Substitutions in a minibinder against an (S)-ureidoglycine aminohydrolase cupin domain

The starting design, a 75-residue minibinder, lay across the strands of an (S)-ureidoglycine aminohydrolase cupin domain-containing protein from Actinomycetota. Its N-terminal loop ran alongside target Thr61 to Leu63, joined by backbone hydrogen bonds, while its second and third helices covered a largely hydrophobic surface including target Met8, Trp9, Phe36, Leu81 and Phe85. All structures and binding effects described here were computed, and none was measured.

Target sequence: MQTSGYTMWSGENSSEAGIWECTAGPSYWSLEQNEFVHILSGSMTVTPDDGDSFFAGPGVTFLVPVGWKGTWDIHETLRKLYVLF

Starting design: DAEIYIFDNGEAGILFIEIIEELIEGAELIEKGELDEEDEEELEKEIQELFNELKEILKVFFKLVKRNKEEEKKQ

Co-folded model of the target and the binder:
């Protein structure tokens, strides 16, 4: 599982935004900031620790609140536009 | 508990899709790496404005999501 990307913007309170890319594979996430996500390419299944899974493919847009925990299971190399705030 | 909100296409179109399209275009220009110093500075300013606008929309959206959850509890 290989990650890459770059920051396009940095704001107050450690806010940042940019492009992120990651190869297939599962990863566990525990968010300490809110994250807005827009999927540019690839796909994954997102499984919260305490909720139902959903599928995210190109064009899917979602908002992950701070404190969220769960698994991102990437099926095809995922590329996203993100905002942490 | 923290819960993901998934936007439908109508919501995305109303709230932020034009901003996202401009940001994607900006990302493509950065990746291309063909801009001169003046054009890079201009692009950076535009990107900063776009991300600030998006962040403010998202802050308002969090308030609306919280309100909708309260309405569902009443039903």
């Amino acid at each position: 599982m290989q990650t890459s990307g770059y920051t396009m913007w940095s704001g107050e309170n450690s806010s940042e935004a940019g492009i992120w890319e990651c190869t297939a594979g599962p990863s566990y996430w525990s968010l300490e900031q809110n994250e807005f996500v827009h999927i540019l390419s690839g796909s994954m299944t997102v499984t919260p620790d305490d909720g139902d899974s959903f599928f995210a493919g190109p064009g899917v847009t979602f908002l992950v609140p701070v404190g969220w925990k769960g698994t991102w299971d990437i099926h095809e190399t995922l590329r996203k536009l993100y905002v942490l705030f | 508990d923290a819960e993901i909100y998934i936007f439908d296409n109508g919501e995305a179109g109303i709230l932020f899709i034009e901003i996202i399209e401009e940001l994607i275009e900006g990302a493509e220009l950065i990746e291309k790496g063909e801009l001169d110093e003046e054009d890079e500075e201009e692009l950076e300013k535009e990107i900063q404005e776009l991300f600030n606008e998006l962040k403010e929309i998202l802050k308002v959206f969090f308030k609306l999501v919280k309100r909708n959850k309260e309405e569902e509890k009443k039903q």

Step 1. Binder phenylalanine 62, which rested on target Asn34, Leu63, Pro65 and Phe85, was changed to leucine. The substitution was predicted to boost binding and was kept. Leu62 retained these partners except Pro65, and binder Lys59 now reached target Phe85. The smaller side chain may have let the third helix settle more comfortably.

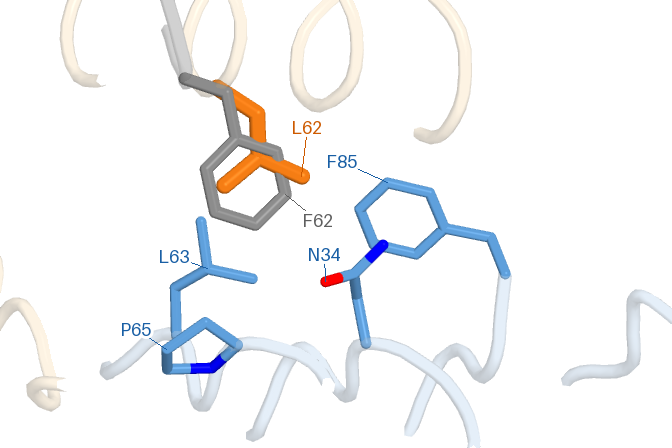
Binder phenylalanine 62 (gray) to leucine (orange), with target Asn34, Leu63, Pro65 and Phe85 in blue. Here and below, any dashes link polar atoms that lie close in one sampled model; the text counts only contacts that most of the models share.

Step 2. Binder leucine 58, lying against target Phe36 and Phe85, became tyrosine. The design ranked far lower than the best so far, and no reliable bound arrangement emerged. The space beside these target rings probably could not accommodate a larger, hydroxyl-bearing side chain.

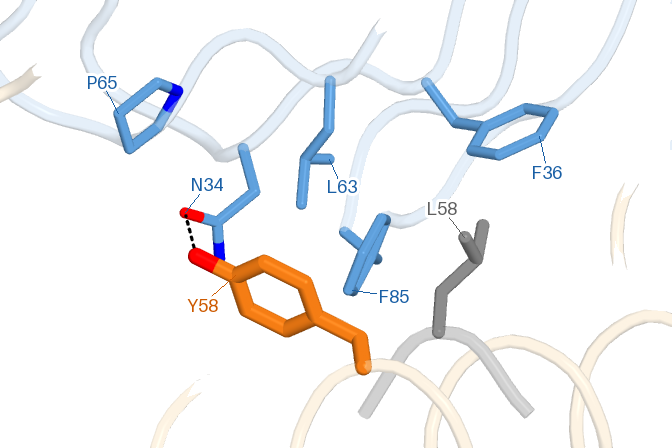
Binder leucine 58 to tyrosine, near target Phe36 and Phe85.

Step 3. Binder tyrosine 5, whose backbone hydrogen-bonded to that of target Leu63, was replaced by valine. A predicted loss followed. The bond survived, although binder Ile20 left target Leu81. The local contacts did not explain the result.

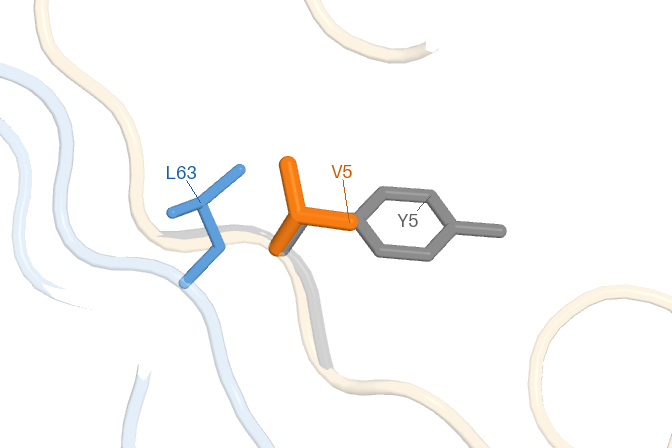
Binder tyrosine 5 to valine, beside target Leu63.

Step 4. Binder alanine 2 was changed to leucine, phenylalanine 7 to leucine, and glutamine 48 to isoleucine. Ala2 had touched target Trp68, and Gln48 target Trp9; Phe7 had covered target Phe36, Thr61, Phe62 and Leu63, with a backbone hydrogen bond to Thr61. The combination was predicted to diminish binding greatly. Leu2 traded Trp68 for target Pro65 and Gly67, Leu7 lost Leu63, and Ile48 stayed on Trp9. Poorer filling at position 7 was a plausible cause, but was not isolated.

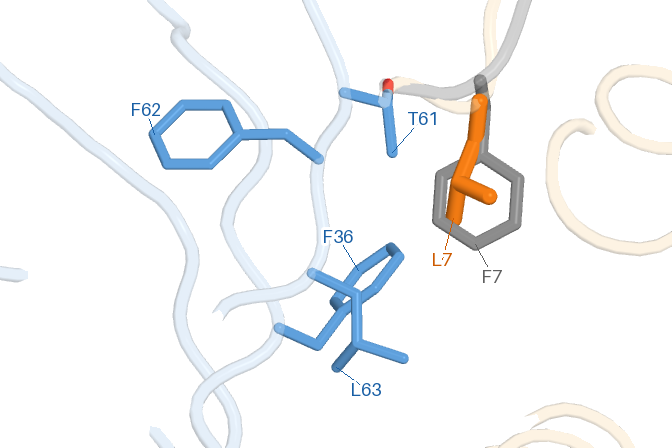
Binder phenylalanine 7 to leucine, with target Phe36, Thr61, Phe62 and Leu63.

Step 5. Binder isoleucines 4 and 6 both became phenylalanine, and phenylalanine 7 became isoleucine. Ile4 had sat among target Phe54, Phe62, Val64 and Trp68, Ile6 on target Phe54, and Phe7 as before. This design ranked lower. Phe4 added target Val46 and Phe6 added target Val60 and Phe62, but Ile7 lost target Phe62 and Leu63, and the second helix shed contacts. Extra bulk in the loop may have disturbed the overall fit.

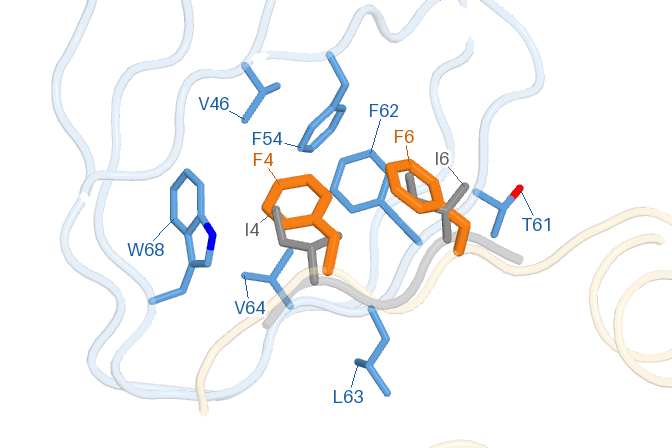
Binder isoleucines 4 and 6 to phenylalanine, near target Val46, Phe54, Phe62, Val64 and Trp68.

Step 6. Binder phenylalanine 7, spanning target Phe36 and Thr61 to Leu63, was changed to methionine. The result was a large predicted loss. Met7 kept Phe36 and Thr61, including the backbone bond, but missed Phe62 and Leu63. In this background, a flexible chain apparently substituted poorly for a broad, flat ring.

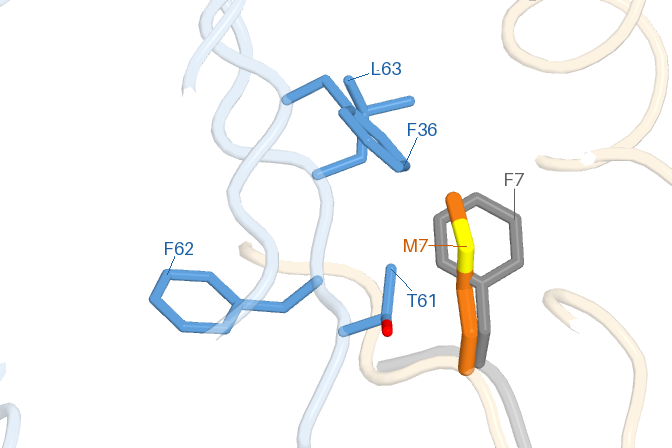
Binder phenylalanine 7 to methionine, with target Phe36 and Thr61 to Leu63.

Step 7. Binder phenylalanine 7, on the same patch, was replaced by threonine. The variant was predicted to bind much more weakly. Thr7 touched only target Thr61, and the second helix lost contacts with target Tyr6, Ile19 and Leu81. The backbone bond persisted, suggesting that it could not compensate for missing hydrophobic cover.

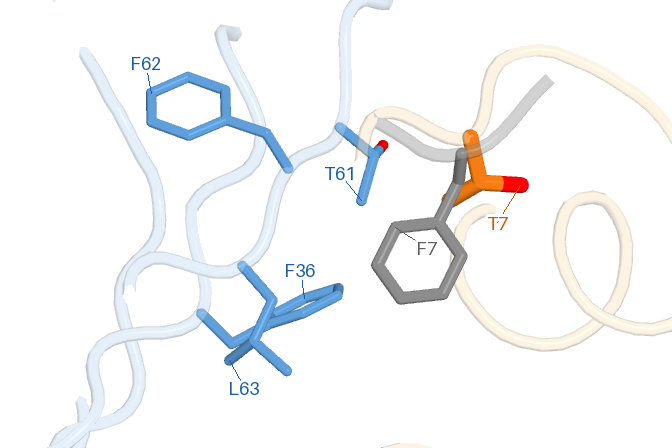
Binder phenylalanine 7 to threonine, with target Phe36 and Thr61 to Leu63.

Step 8. Binder phenylalanine 7, with those same target neighbors, became arginine. This was predicted to be very harmful, and the complex could not be modelled with confidence. Burying a charge on this mostly nonpolar patch was probably costly.

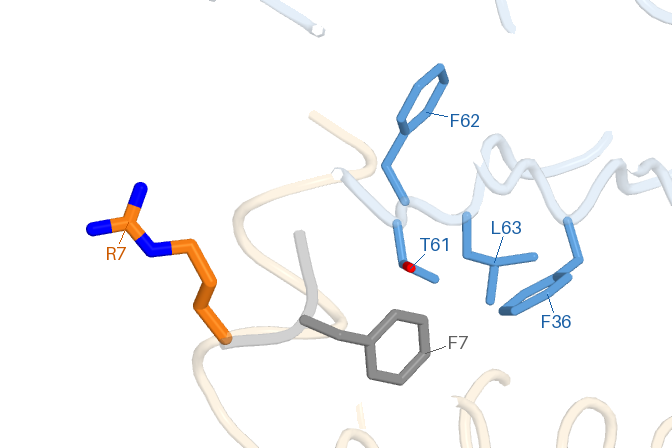
Binder phenylalanine 7 to arginine, near target Phe36 and Thr61 to Leu63.

Step 9. Binder isoleucine 6, which leaned on target Phe54, was changed to proline. The design ranked lower. Pro6 left Phe54 and only grazed target Thr61 and Phe62, while binder Ala27 lost its backbone hydrogen bond to target Tyr6. The reduced packing may have mattered in this background.

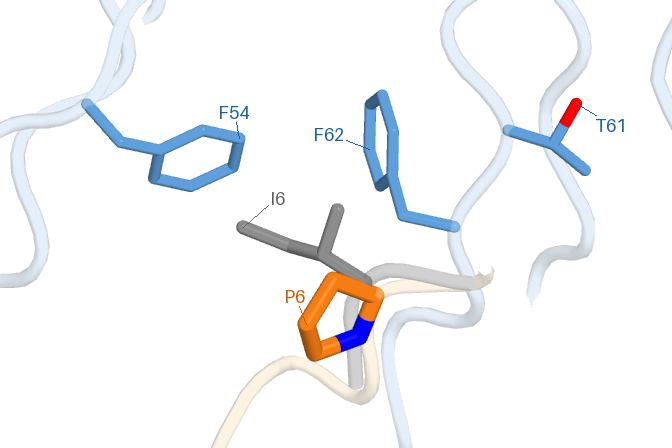
Binder isoleucine 6 to proline, with target Phe54, Thr61 and Phe62.

Step 10. Binder alanine 2, in contact with target Trp68, became isoleucine. The substitution was predicted to be harmless, but offered no clear gain and was not kept. Ile2 held Trp68 and added target Pro65 and Gly67. Extra nonpolar contact at this edge seemed to count for little.

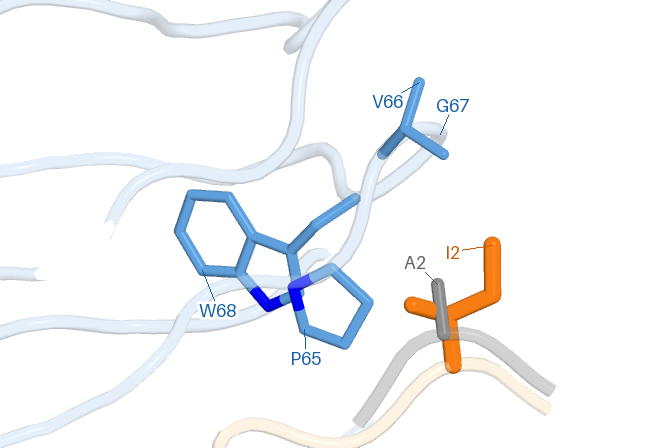
Binder alanine 2 to isoleucine, beside target Pro65 to Trp68.

Step 11. Binder isoleucine 6 was changed to proline, isoleucine 20 to leucine, and glutamate 49 to serine. Ile6 had touched target Phe54, and Ile20 target Phe36, His38 and Leu81; Glu49 had no stable target partner. Together they gave a predicted gain, and all were carried forward. Pro6 again only brushed the target, Leu20 kept the same neighbors, and Ser49 remained clear of it. Because proline alone had ranked lower, the benefit presumably depended on one or both other substitutions, though the contacts did not show how.

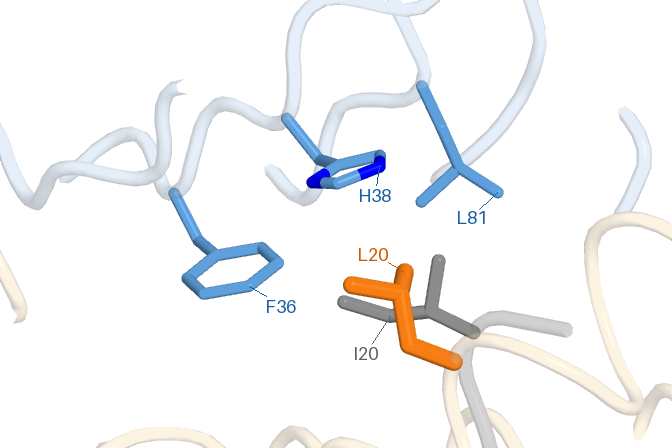
Binder isoleucine 20 to leucine, with target Phe36, His38 and Leu81.

Step 12. Binder alanine 2, still against target Trp68, was replaced by asparagine. This was predicted to diminish binding. Asn2 formed hydrogen bonds with target Asp50, Trp68 and Lys69, while binder Ile4 shifted from target Phe54 to Val46. The new bonds may not have repaid the cost of displacing water and rearranging the loop.

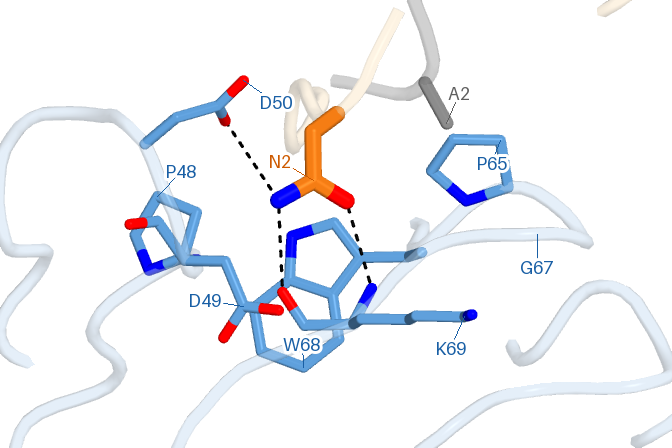
Binder alanine 2 to asparagine, near target Asp50, Trp68 and Lys69.

Step 13. Binder lysine 55, lying on target Trp9 and Phe85, became valine. The variant was predicted to bind more tightly and became the best design so far. Val55 kept both partners, binder Asn52 gained a hydrogen bond to target Trp9, and binder Phe61 reached target Leu63. A compact, uncharged side chain probably suited these rings better.

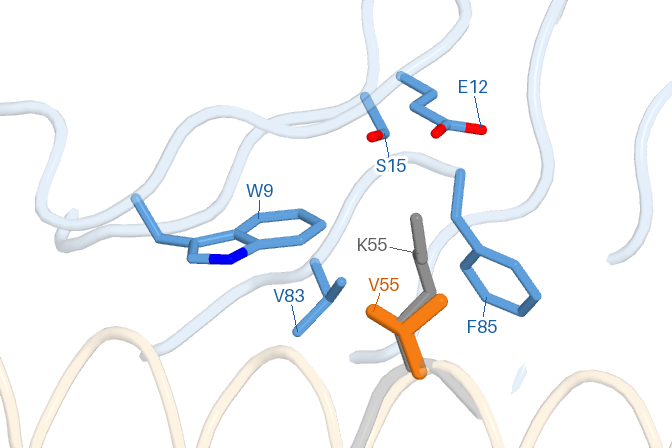
Binder lysine 55 to valine, with target Trp9 and Phe85.

Step 14. Binder aspartate 1 was changed to asparagine, phenylalanine 51 to valine, and leucine 54 to phenylalanine. Asp1 had skimmed target Asp50, Phe51 had spanned target Met8, Trp9, Ala17, Leu81 and Val83, and Leu54 had touched target Phe36. The design ranked far lower. Val51 retained only Ala17, binder Phe54 added target Val83, and Asn1 stayed peripheral. Emptying the site at position 51 was the likeliest cause, though it was not tested alone.

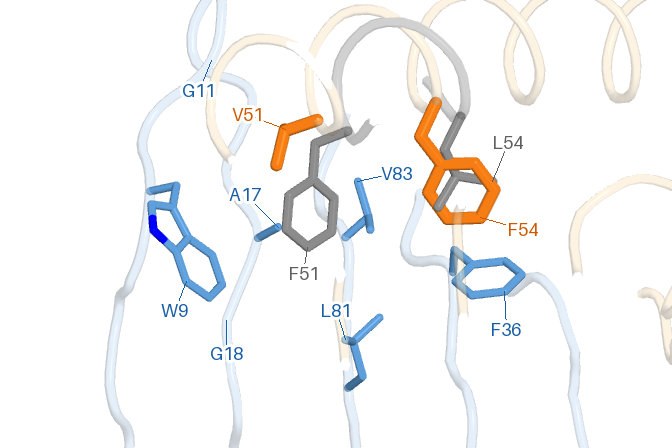
Binder phenylalanine 51 to valine and leucine 54 to phenylalanine, with target Trp9, Ala17, Phe36, Leu81 and Val83.

Step 15. Binder aspartate 1 became serine, alanine 2 asparagine, and phenylalanine 7 methionine. They had, respectively, grazed target Asp50, touched target Trp68, and covered target Phe36 and Thr61 to Leu63. Predicted binding was essentially unchanged, and the set was not kept. Ser1 brushed target Pro65, Gly67 and Trp68, Asn2 made its earlier hydrogen bonds, and Met7 again lost target Phe62 and Leu63. Asn2 and Met7 had each ranked lower alone in earlier designs, so their effects appeared to depend on context.

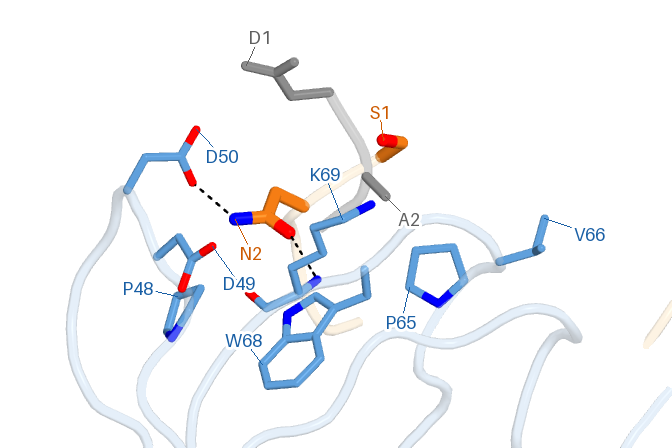
Binder aspartate 1 to serine and alanine 2 to asparagine, near target Asp50, Pro65, Trp68 and Lys69.

Step 16. Binder alanine 2 was changed to asparagine, phenylalanine 7 to methionine, and isoleucine 24 to leucine. Ala2 and Phe7 had sat as before, and Ile24 against target Leu40. The combination was predicted to be harmful. Asn2 repeated its hydrogen bonds, Met7 held target Leu63 but not Phe62, and Leu24 added target His38 and Leu81. Binder Ile4, Phe16 and Leu20 lost target Phe54, Thr61 and Leu81, respectively, which may have outweighed the additions.

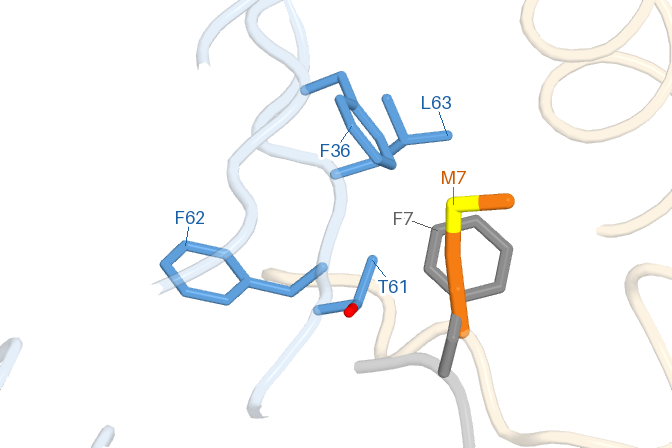
Binder phenylalanine 7 to methionine, with target Phe36 and Thr61 to Leu63.

The best design overall came from step 13 and carried Pro6, Leu20, Ser49, Val55 and Leu62. It ranked far higher than the start, with a confidently predicted interface.

Final design: DAEIYPFDNGEAGILFIEILEELIEGAELIEKGELDEEDEEELEKEIQSLFNELVEILKVFLKLVKRNKEEEKKQ

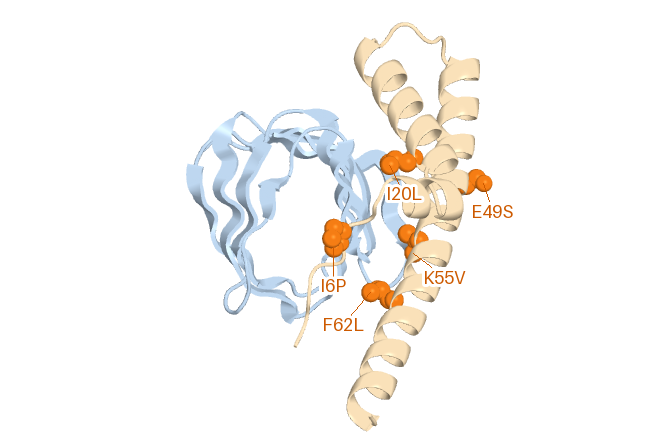
The final complex, with the target pale blue, the binder pale orange, and side chains differing from the start as orange spheres.

For this target, the predictions favored well-fitted hydrophobic side chains over additional contacts. They favored phenylalanine at binder position 7, covering target Phe36 and Thr61 to Leu63, and probably at position 51, over target Met8, Trp9 and Leu81. Around target Phe85 they preferred aliphatic residues: valine at binder position 55 and leucine at 58 and 62. The final model also retained backbone pairing through binder Tyr5 and Phe7, nonpolar packing by binder Ile4, Leu20 and Ile24, and a salt bridge from binder Glu31 to target Arg79. The predictions argued against small polar or charged residues at binder position 7, tyrosine at 58, valine at 5, and asparagine alone at 2.